Scientist: How does a nanobody grip a surface that mixes charged side chains, hydrophobic patches and exposed backbone? The target is large ribosomal subunit protein uL13 from the Parcubacteria group: MEHTTIEATGKKIGRLASEIAILLMGKNRPDFARNAIPNIKVKVTNASKISVTSKKMDNEVYKNYSGYPGGLKERPMKKVVADKGMKEVLRIAIKGMLPKNKLRDRMMKNLIISE

The starting nanobody, numbered sequentially along the chain, is: QVQLVESGGGLVQAGDSLRLSCAASGRIPSDYAIAWFRQAPGKEREFVAAISWRSGILYYADSVRGRFTISKDNAKNTVNLRMNSLKSEDTAIYYCAAGTLGYLLYGNGYVGKAYWGQGTQVTVSS

Predicted structure:
């Protein structure tokens, strides 16, 4: 399987994430309707150089719910970047654009992001 | 319906730089990419680089990443490949192609077709 490397420098996160998600899903493949995941690897480089506005960095919030009272956890994007880097922000964006089904985590295993 | 013409090939020495151009005529669909492929004698055609037409997202084969740069010029409807630090193993016929990104990168797994140019020769002497 050939590795195609995506150059992330200067690209807006939303456009980058949507195009990567389409590749991971294998849309327009003849076997798409049979729950097949493409046998591909998508590699992204220079994720640290992705374009994100300071307003989005400060205002975007990622939410986790633990299922208990008071269990909602909110993390601003800037905190996620500080803790785990821009690669995690991109990973979250891509995952959010994939179908919410059993195949999502398997599709994400075909994605390799480096800073 | 998309017609592609490559130019800029030639004979250079190892370590030199060269710039290829792909001129497209006709309307390029927004979901298309323009890509460069190459074929050395006795080898299969291989992907080199691509740029998505609308998004401008850049794609590189590992063998050229860091040495080659793909870019587009919307005003001239062209895609350029700047090749730096050329090696003898870069010797090949370079083809420009247009098609949907999935088809260009992965072929048999995707529905679509590609439009191809006639190719331009790049020869790198050591």
């Amino acid at each position: 399987m050939e590795h195609t490397t995506i150059e992330a420098t200067g690209k807006k996160i939303g456009r980058l994430a949507s195009e990567i998600a389409i590749l991971l899903m294998g849309k327009n493949r003849p076997d798409f309707a049979r729950n097949a995941i493409p046998n591909i690897k998508v590699k992204v480089t220079n994720a640290s150089k992705i374009s994100v506005t300071s307003k989005k960095m400060d205002n975007e919030v990622y939410k986790n719910y633990s299922g208990y009272p008071g269990g909602l956890k909110e993390r601003p994007m800037k905190k996620v970047v500080a803790d785990k880097g821009m690669k995690e922000v991109l990973r979250i964006a891509i995952k959010g654009m994939l179908p919410k089904n059993k195949l999502r985590d398997r599709m994400m295993k075909n994605l390799i992001i480096s800073e | 319906q998309v017609q592609l013409v490559e130019s800029g090939g030639g004979l250079v020495q190892a370590g030199d730089s060269l710039r290829l151009s792909c001129a497209a005529s006709g309307r390029i669909p927004s979901d298309y990419a323009i890509a460069w492929f190459r074929q050395a004698p006795g080898k299969e055609r291989e992907f080199v680089a691509a740029i998505s037409w609308r998004s401008g997202i850049l794609y590189y084969a590992d063998s050229v990443r860091g040495r080659f740069t793909i870019s587009k010029d919307n005003a001239k409807n062209t895609v350029n490949l700047r090749m730096n630090s050329l090696k003898s193993e870069d010797t090949a016929i370079y083809y420009c192609a247009a098609g949907t990104l999935g088809y260009l990168l992965y072929g048999n797994g995707y529905v679509g077709k590609a439009y191809w140019g006639q190719g331009t020769q790049v020869t790198v002497s050591s």

Colleague: All structures and binding effects here are computed, not measured. Initially, the binder's CDR2 residues S52, S55 and Y59 hydrogen-bond to target helix residue E19. Binder L58 and Y60 pair backbones with target strand residues E7 and T5, while CDR3 lies around target L23 to P30.

Scientist: Which binds more tightly, the starting design or its CDR3 variant G109E?

Colleague: The starting design, by a large predicted margin. The glycine only grazes target R29 and P30, and the variant has no reliable pose, so contacts don't explain the loss.

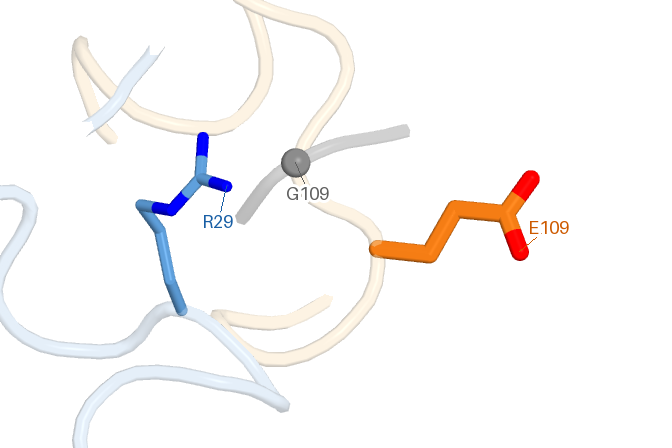
G109E overlaid on the earlier pose near target R29, with the old residue gray, the new orange and the target blue. Here and below, any dashes link polar atoms that lie close in one sampled model; a bond that most other predictions lack is treated as absent in the text.

Scientist: What does V111P in CDR3 do to affinity?

Colleague: Predicted affinity holds steady, and valine stays. It contacts target N28 and P30 and makes a backbone hydrogen bond with N28. Proline keeps no lasting contact, suggesting those interactions are dispensable.

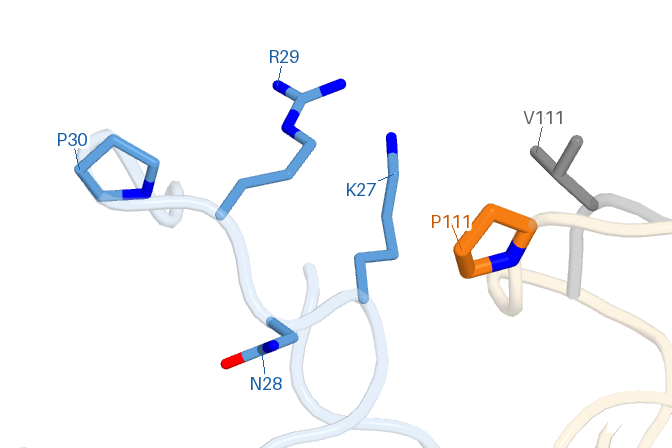
V111P beside target K27 to P30.

Scientist: Does S52V/Y106L improve binding?

Colleague: No, predicted binding declines sharply, leaving no dependable pose. Valine lacks the hydroxyl that bonds to target E19, and leucine replaces a CDR3 ring resting on target I40. Either could be responsible.

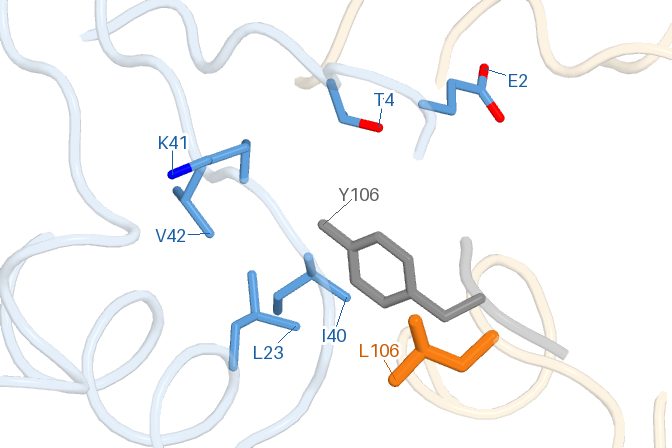
Y106L overlaid on the earlier pose near target L23 and I40.

Scientist: Does G56I/L58R/L101F strengthen the hold?

Colleague: No, modelled binding gets much weaker, with no trustworthy placement. In CDR2, G56's backbone bonds to target K11 and L58 lies against target E7. In CDR3, L101 touches target E19 and L23. Three larger side chains may crowd these contacts.

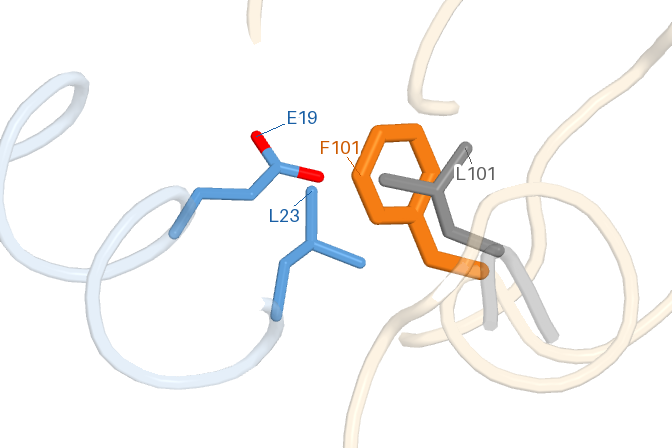
L101F overlaid on the earlier pose near target E19 and L23.

Scientist: What's the likely effect of G56E/I57T/G109N?

Colleague: A predicted loss, with the pose uncertain. Binder I57 nestles against target K11, L16 and E19, and threonine offers less hydrophobic surface. Replacing two glycines may also strain the loops.

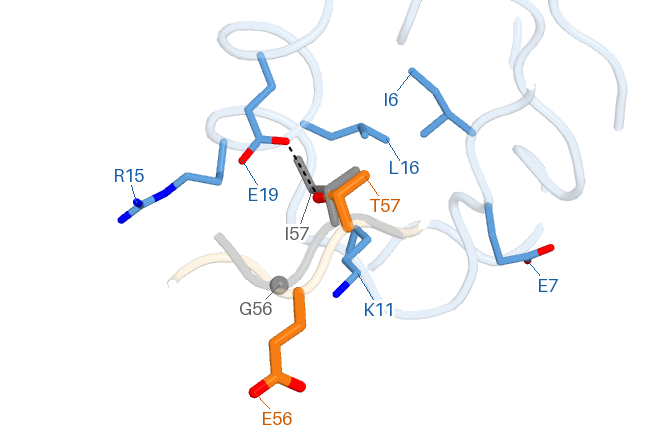
I57T and G56E near target K11, L16 and E19.

Scientist: Which binds more tightly, Y110H or the starting design?

Colleague: Y110H, as predicted here, so it becomes the working design. This CDR3 tyrosine bonds to target L23's backbone and touches target G26 and R29, whereas histidine makes no persistent contact. However, binder Y106 takes over the L23 bond, binder T100 bonds to target N28's backbone, and binder Y103 meets target P30. CDR3 seems to resettle favorably, although binder Y59 and L101 lose packing against target T4 and E19, respectively.

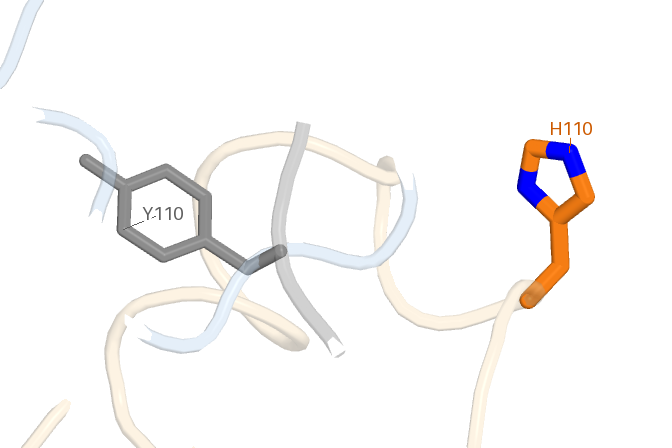
Y110H with the old binder overlaid on the new pose and no target residue close enough to draw.

Scientist: What does S55G/I57D/Y106D do to affinity?

Colleague: It greatly lowers predicted affinity, and no clear pose emerges. Glycine removes a hydroxyl bonded to target E19. The aspartates put charge where binder I57 meets target L16 and E19, and where binder Y106 covers target L23 and I40. Repulsion and buried charge are plausible costs.

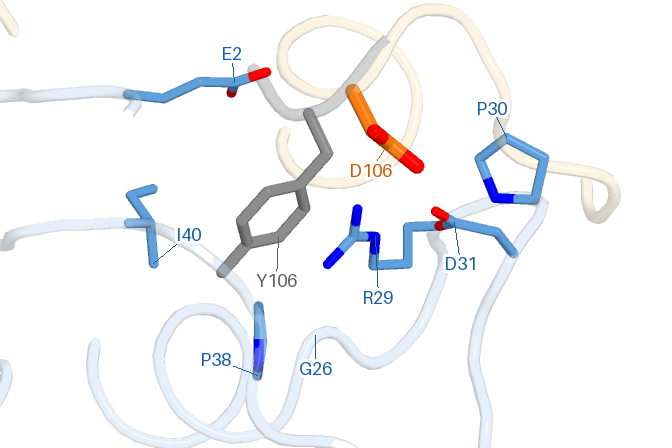
Y106D overlaid on the earlier pose near target G26, R29 and I40.

Scientist: Does T100R/L101I/G109E improve on the working design?

Colleague: No, computed binding is on a par, so this step isn't kept. Arginine loses threonine's bond to target N28, isoleucine only brushes target L23 where leucine packs against it, and glutamate finds no steady partner. A new backbone bond from binder G107 to target E2 may compensate.

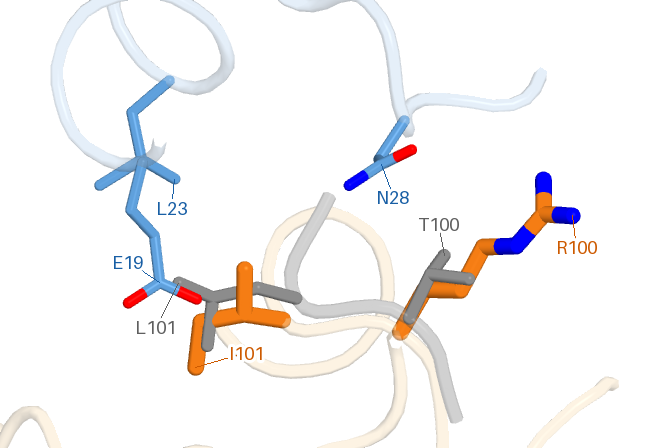
L101I and T100R near target E19, L23 and N28.

Scientist: Does Y59N/L101Y strengthen the hold?

Colleague: No, it is predicted to be far weaker, without a credible pose. Binder Y59 lies against target I6 and L23 while bonding to E19, and asparagine is probably too short to do both. Tyrosine at binder 101 may also fit poorly against target L23.

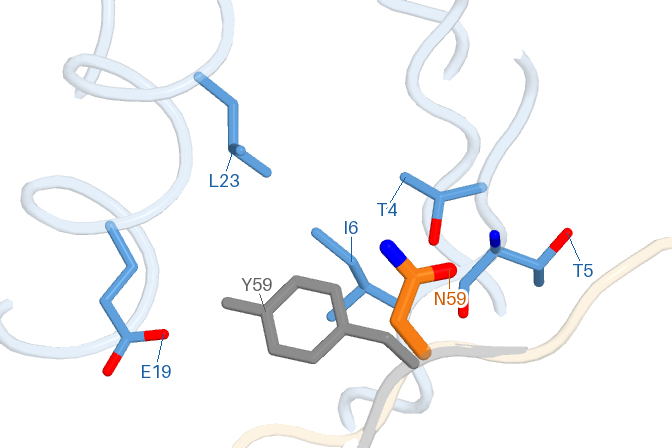
Y59N overlaid on the earlier pose near target I6, E19 and L23.

Scientist: What's the likely effect of L101I/G102L/L105F in CDR3?

Colleague: A predicted gain, and all three carry forward. Where glycine only skims the target, L102 settles against target I22 and G26. Binder F105 keeps leucine's contact with target L23 and adds T4. The extra nonpolar coverage plausibly outweighs binder I101's lighter touch on L23 and the loss of binder T100's hydrogen bond, though no single replacement can be credited.

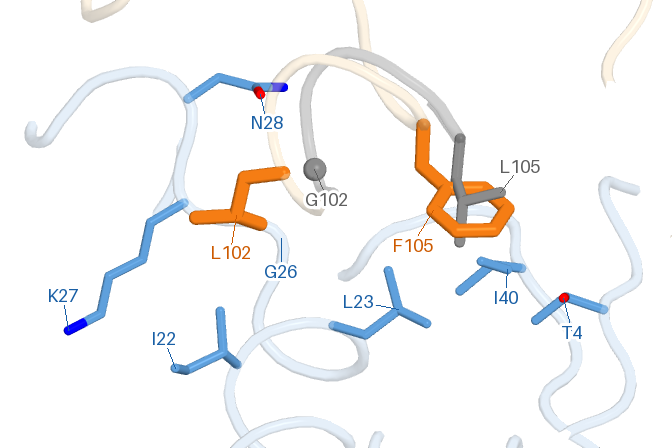
G102L and L105F near target T4, I22, L23 and G26.

Scientist: Which binds more tightly, Y59L or the working design?

Colleague: The predictions strongly favor the working design and cannot place the variant reliably. Leucine is hydrophobic, suiting target I6 and L23, but cannot bond to E19. This lone replacement suggests the position needs tyrosine's ring, its hydroxyl or both.

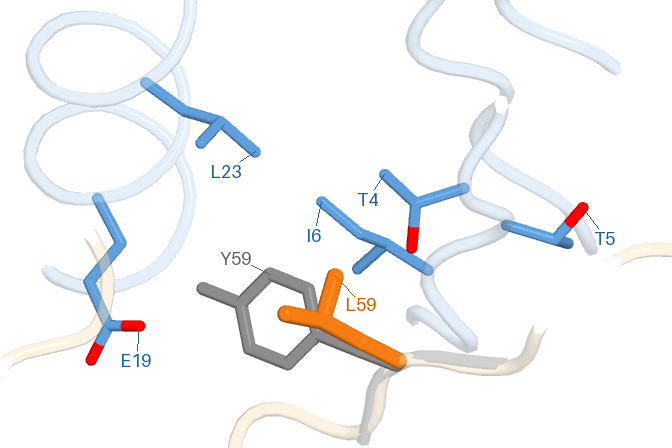
Y59L overlaid on the earlier pose near target I6, E19 and L23.

Scientist: What does S52R/G56E/N108S do to affinity?

Colleague: Modelled affinity drops steeply, with no convincing pose. The new charges look complementary to target E19 and K11, but binder S52 and G56 already bond to those residues, and there may be no room for longer side chains. N108, in CDR3, only brushes target R29.

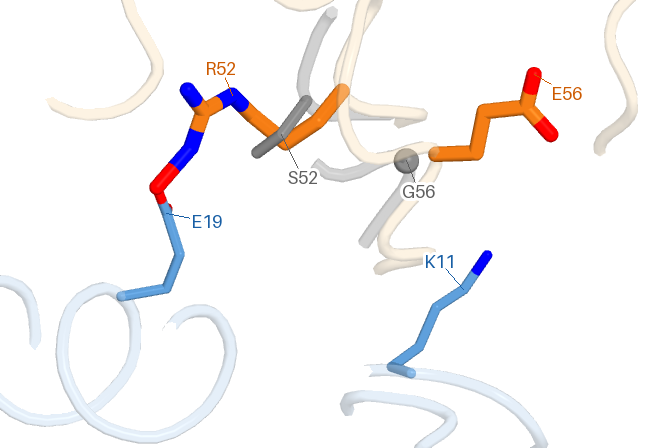
S52R and G56E near target K11 and E19.

Scientist: Does G107P in CDR3 improve binding?

Colleague: Yes, predicted binding improves, and proline is kept. Neither residue steadily touches the target, but binder I57 regains packing with target K11, and binder I101 now presses on target L23. Proline may stiffen the loop in a useful shape.

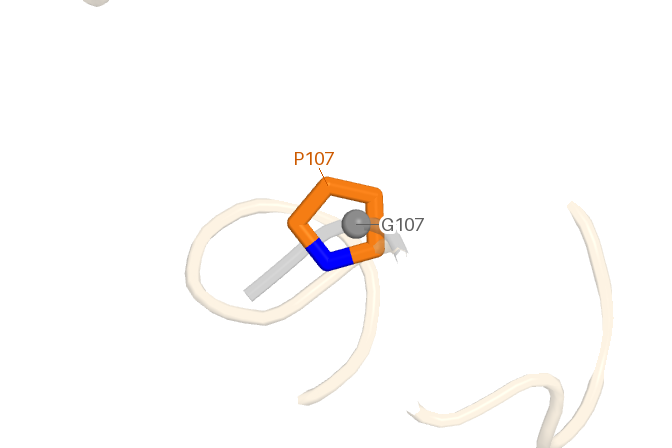
G107P, with no target residue close enough to draw.

Scientist: Does T100R/G109E strengthen the hold?

Colleague: Yes, computed binding strengthens, and both are kept. Binder E109 forms a salt bridge with target K27, where glycine only skirts target N28 to P30. Binder 100 has no stable contact before or after. Binder I101 also gains target E19 and I22, and binder F105 gains target I40. Earlier, G109E is harmful alone and part of a neutral step, so the salt bridge may depend on the remodelled CDR3. Its contribution isn't separated from arginine's.

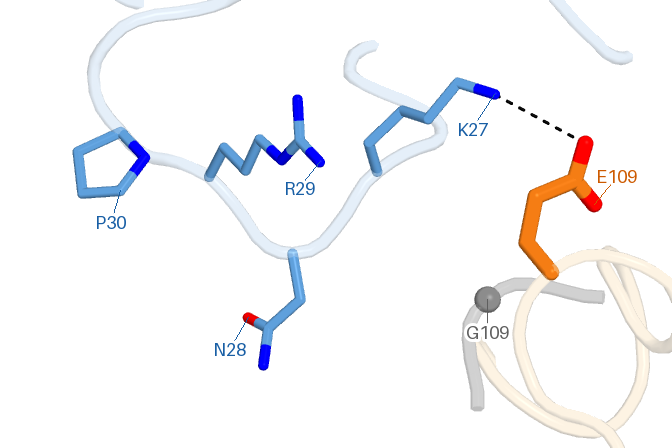
G109E beside target K27 to P30.

Scientist: What's the likely effect of L58F/L102A?

Colleague: A predicted loss. Phenylalanine keeps the backbone bond to target E7 and adds packing with target E7 and K11. Alanine, though, trades target I22 and G26 for N28, and binder Y106 loses its hold on target I40. The CDR3 losses may dominate.

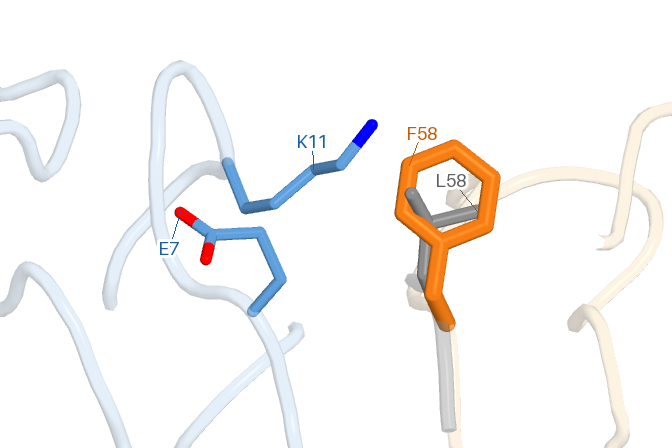
L58F beside target E7 and K11.

Scientist: Which design is best overall?

Colleague: The one carrying T100R/L101I/G102L/L105F/G107P/G109E/Y110H. It is predicted to bind far better than the start, with moderate confidence in its interface: QVQLVESGGGLVQAGDSLRLSCAASGRIPSDYAIAWFRQAPGKEREFVAAISWRSGILYYADSVRGRFTISKDNAKNTVNLRMNSLKSEDTAIYYCAAGRILYLFYPNEHVGKAYWGQGTQVTVSS

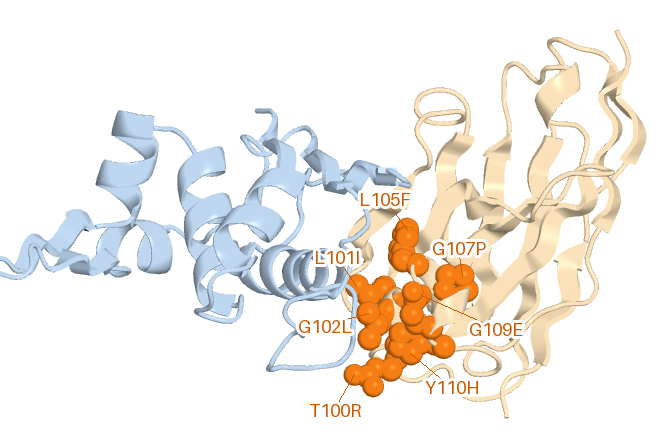
The final complex, with the target pale blue, the binder pale orange and changed side chains as orange spheres.

Scientist: So what does this target want from a binder?

Colleague: The predictions favor surrounding target E19 with hydroxyls from binder S52, S55 and Y59, keeping G56 small and I57 hydrophobic, and preserving backbone pairing at binder 58 and 60. In CDR3, they favor hydrophobic or aromatic residues at 101, 102, 105 and 106, covering target I22, L23 and I40, with binder Y106 also bonding to target backbone. Binder P107 and H110 appear to help indirectly, and E109 suits target K27 once the loop is remodelled. They disfavor replacing binder Y59, and combinations that add bulk or charge to CDR2 or shrink binder 102 or 106.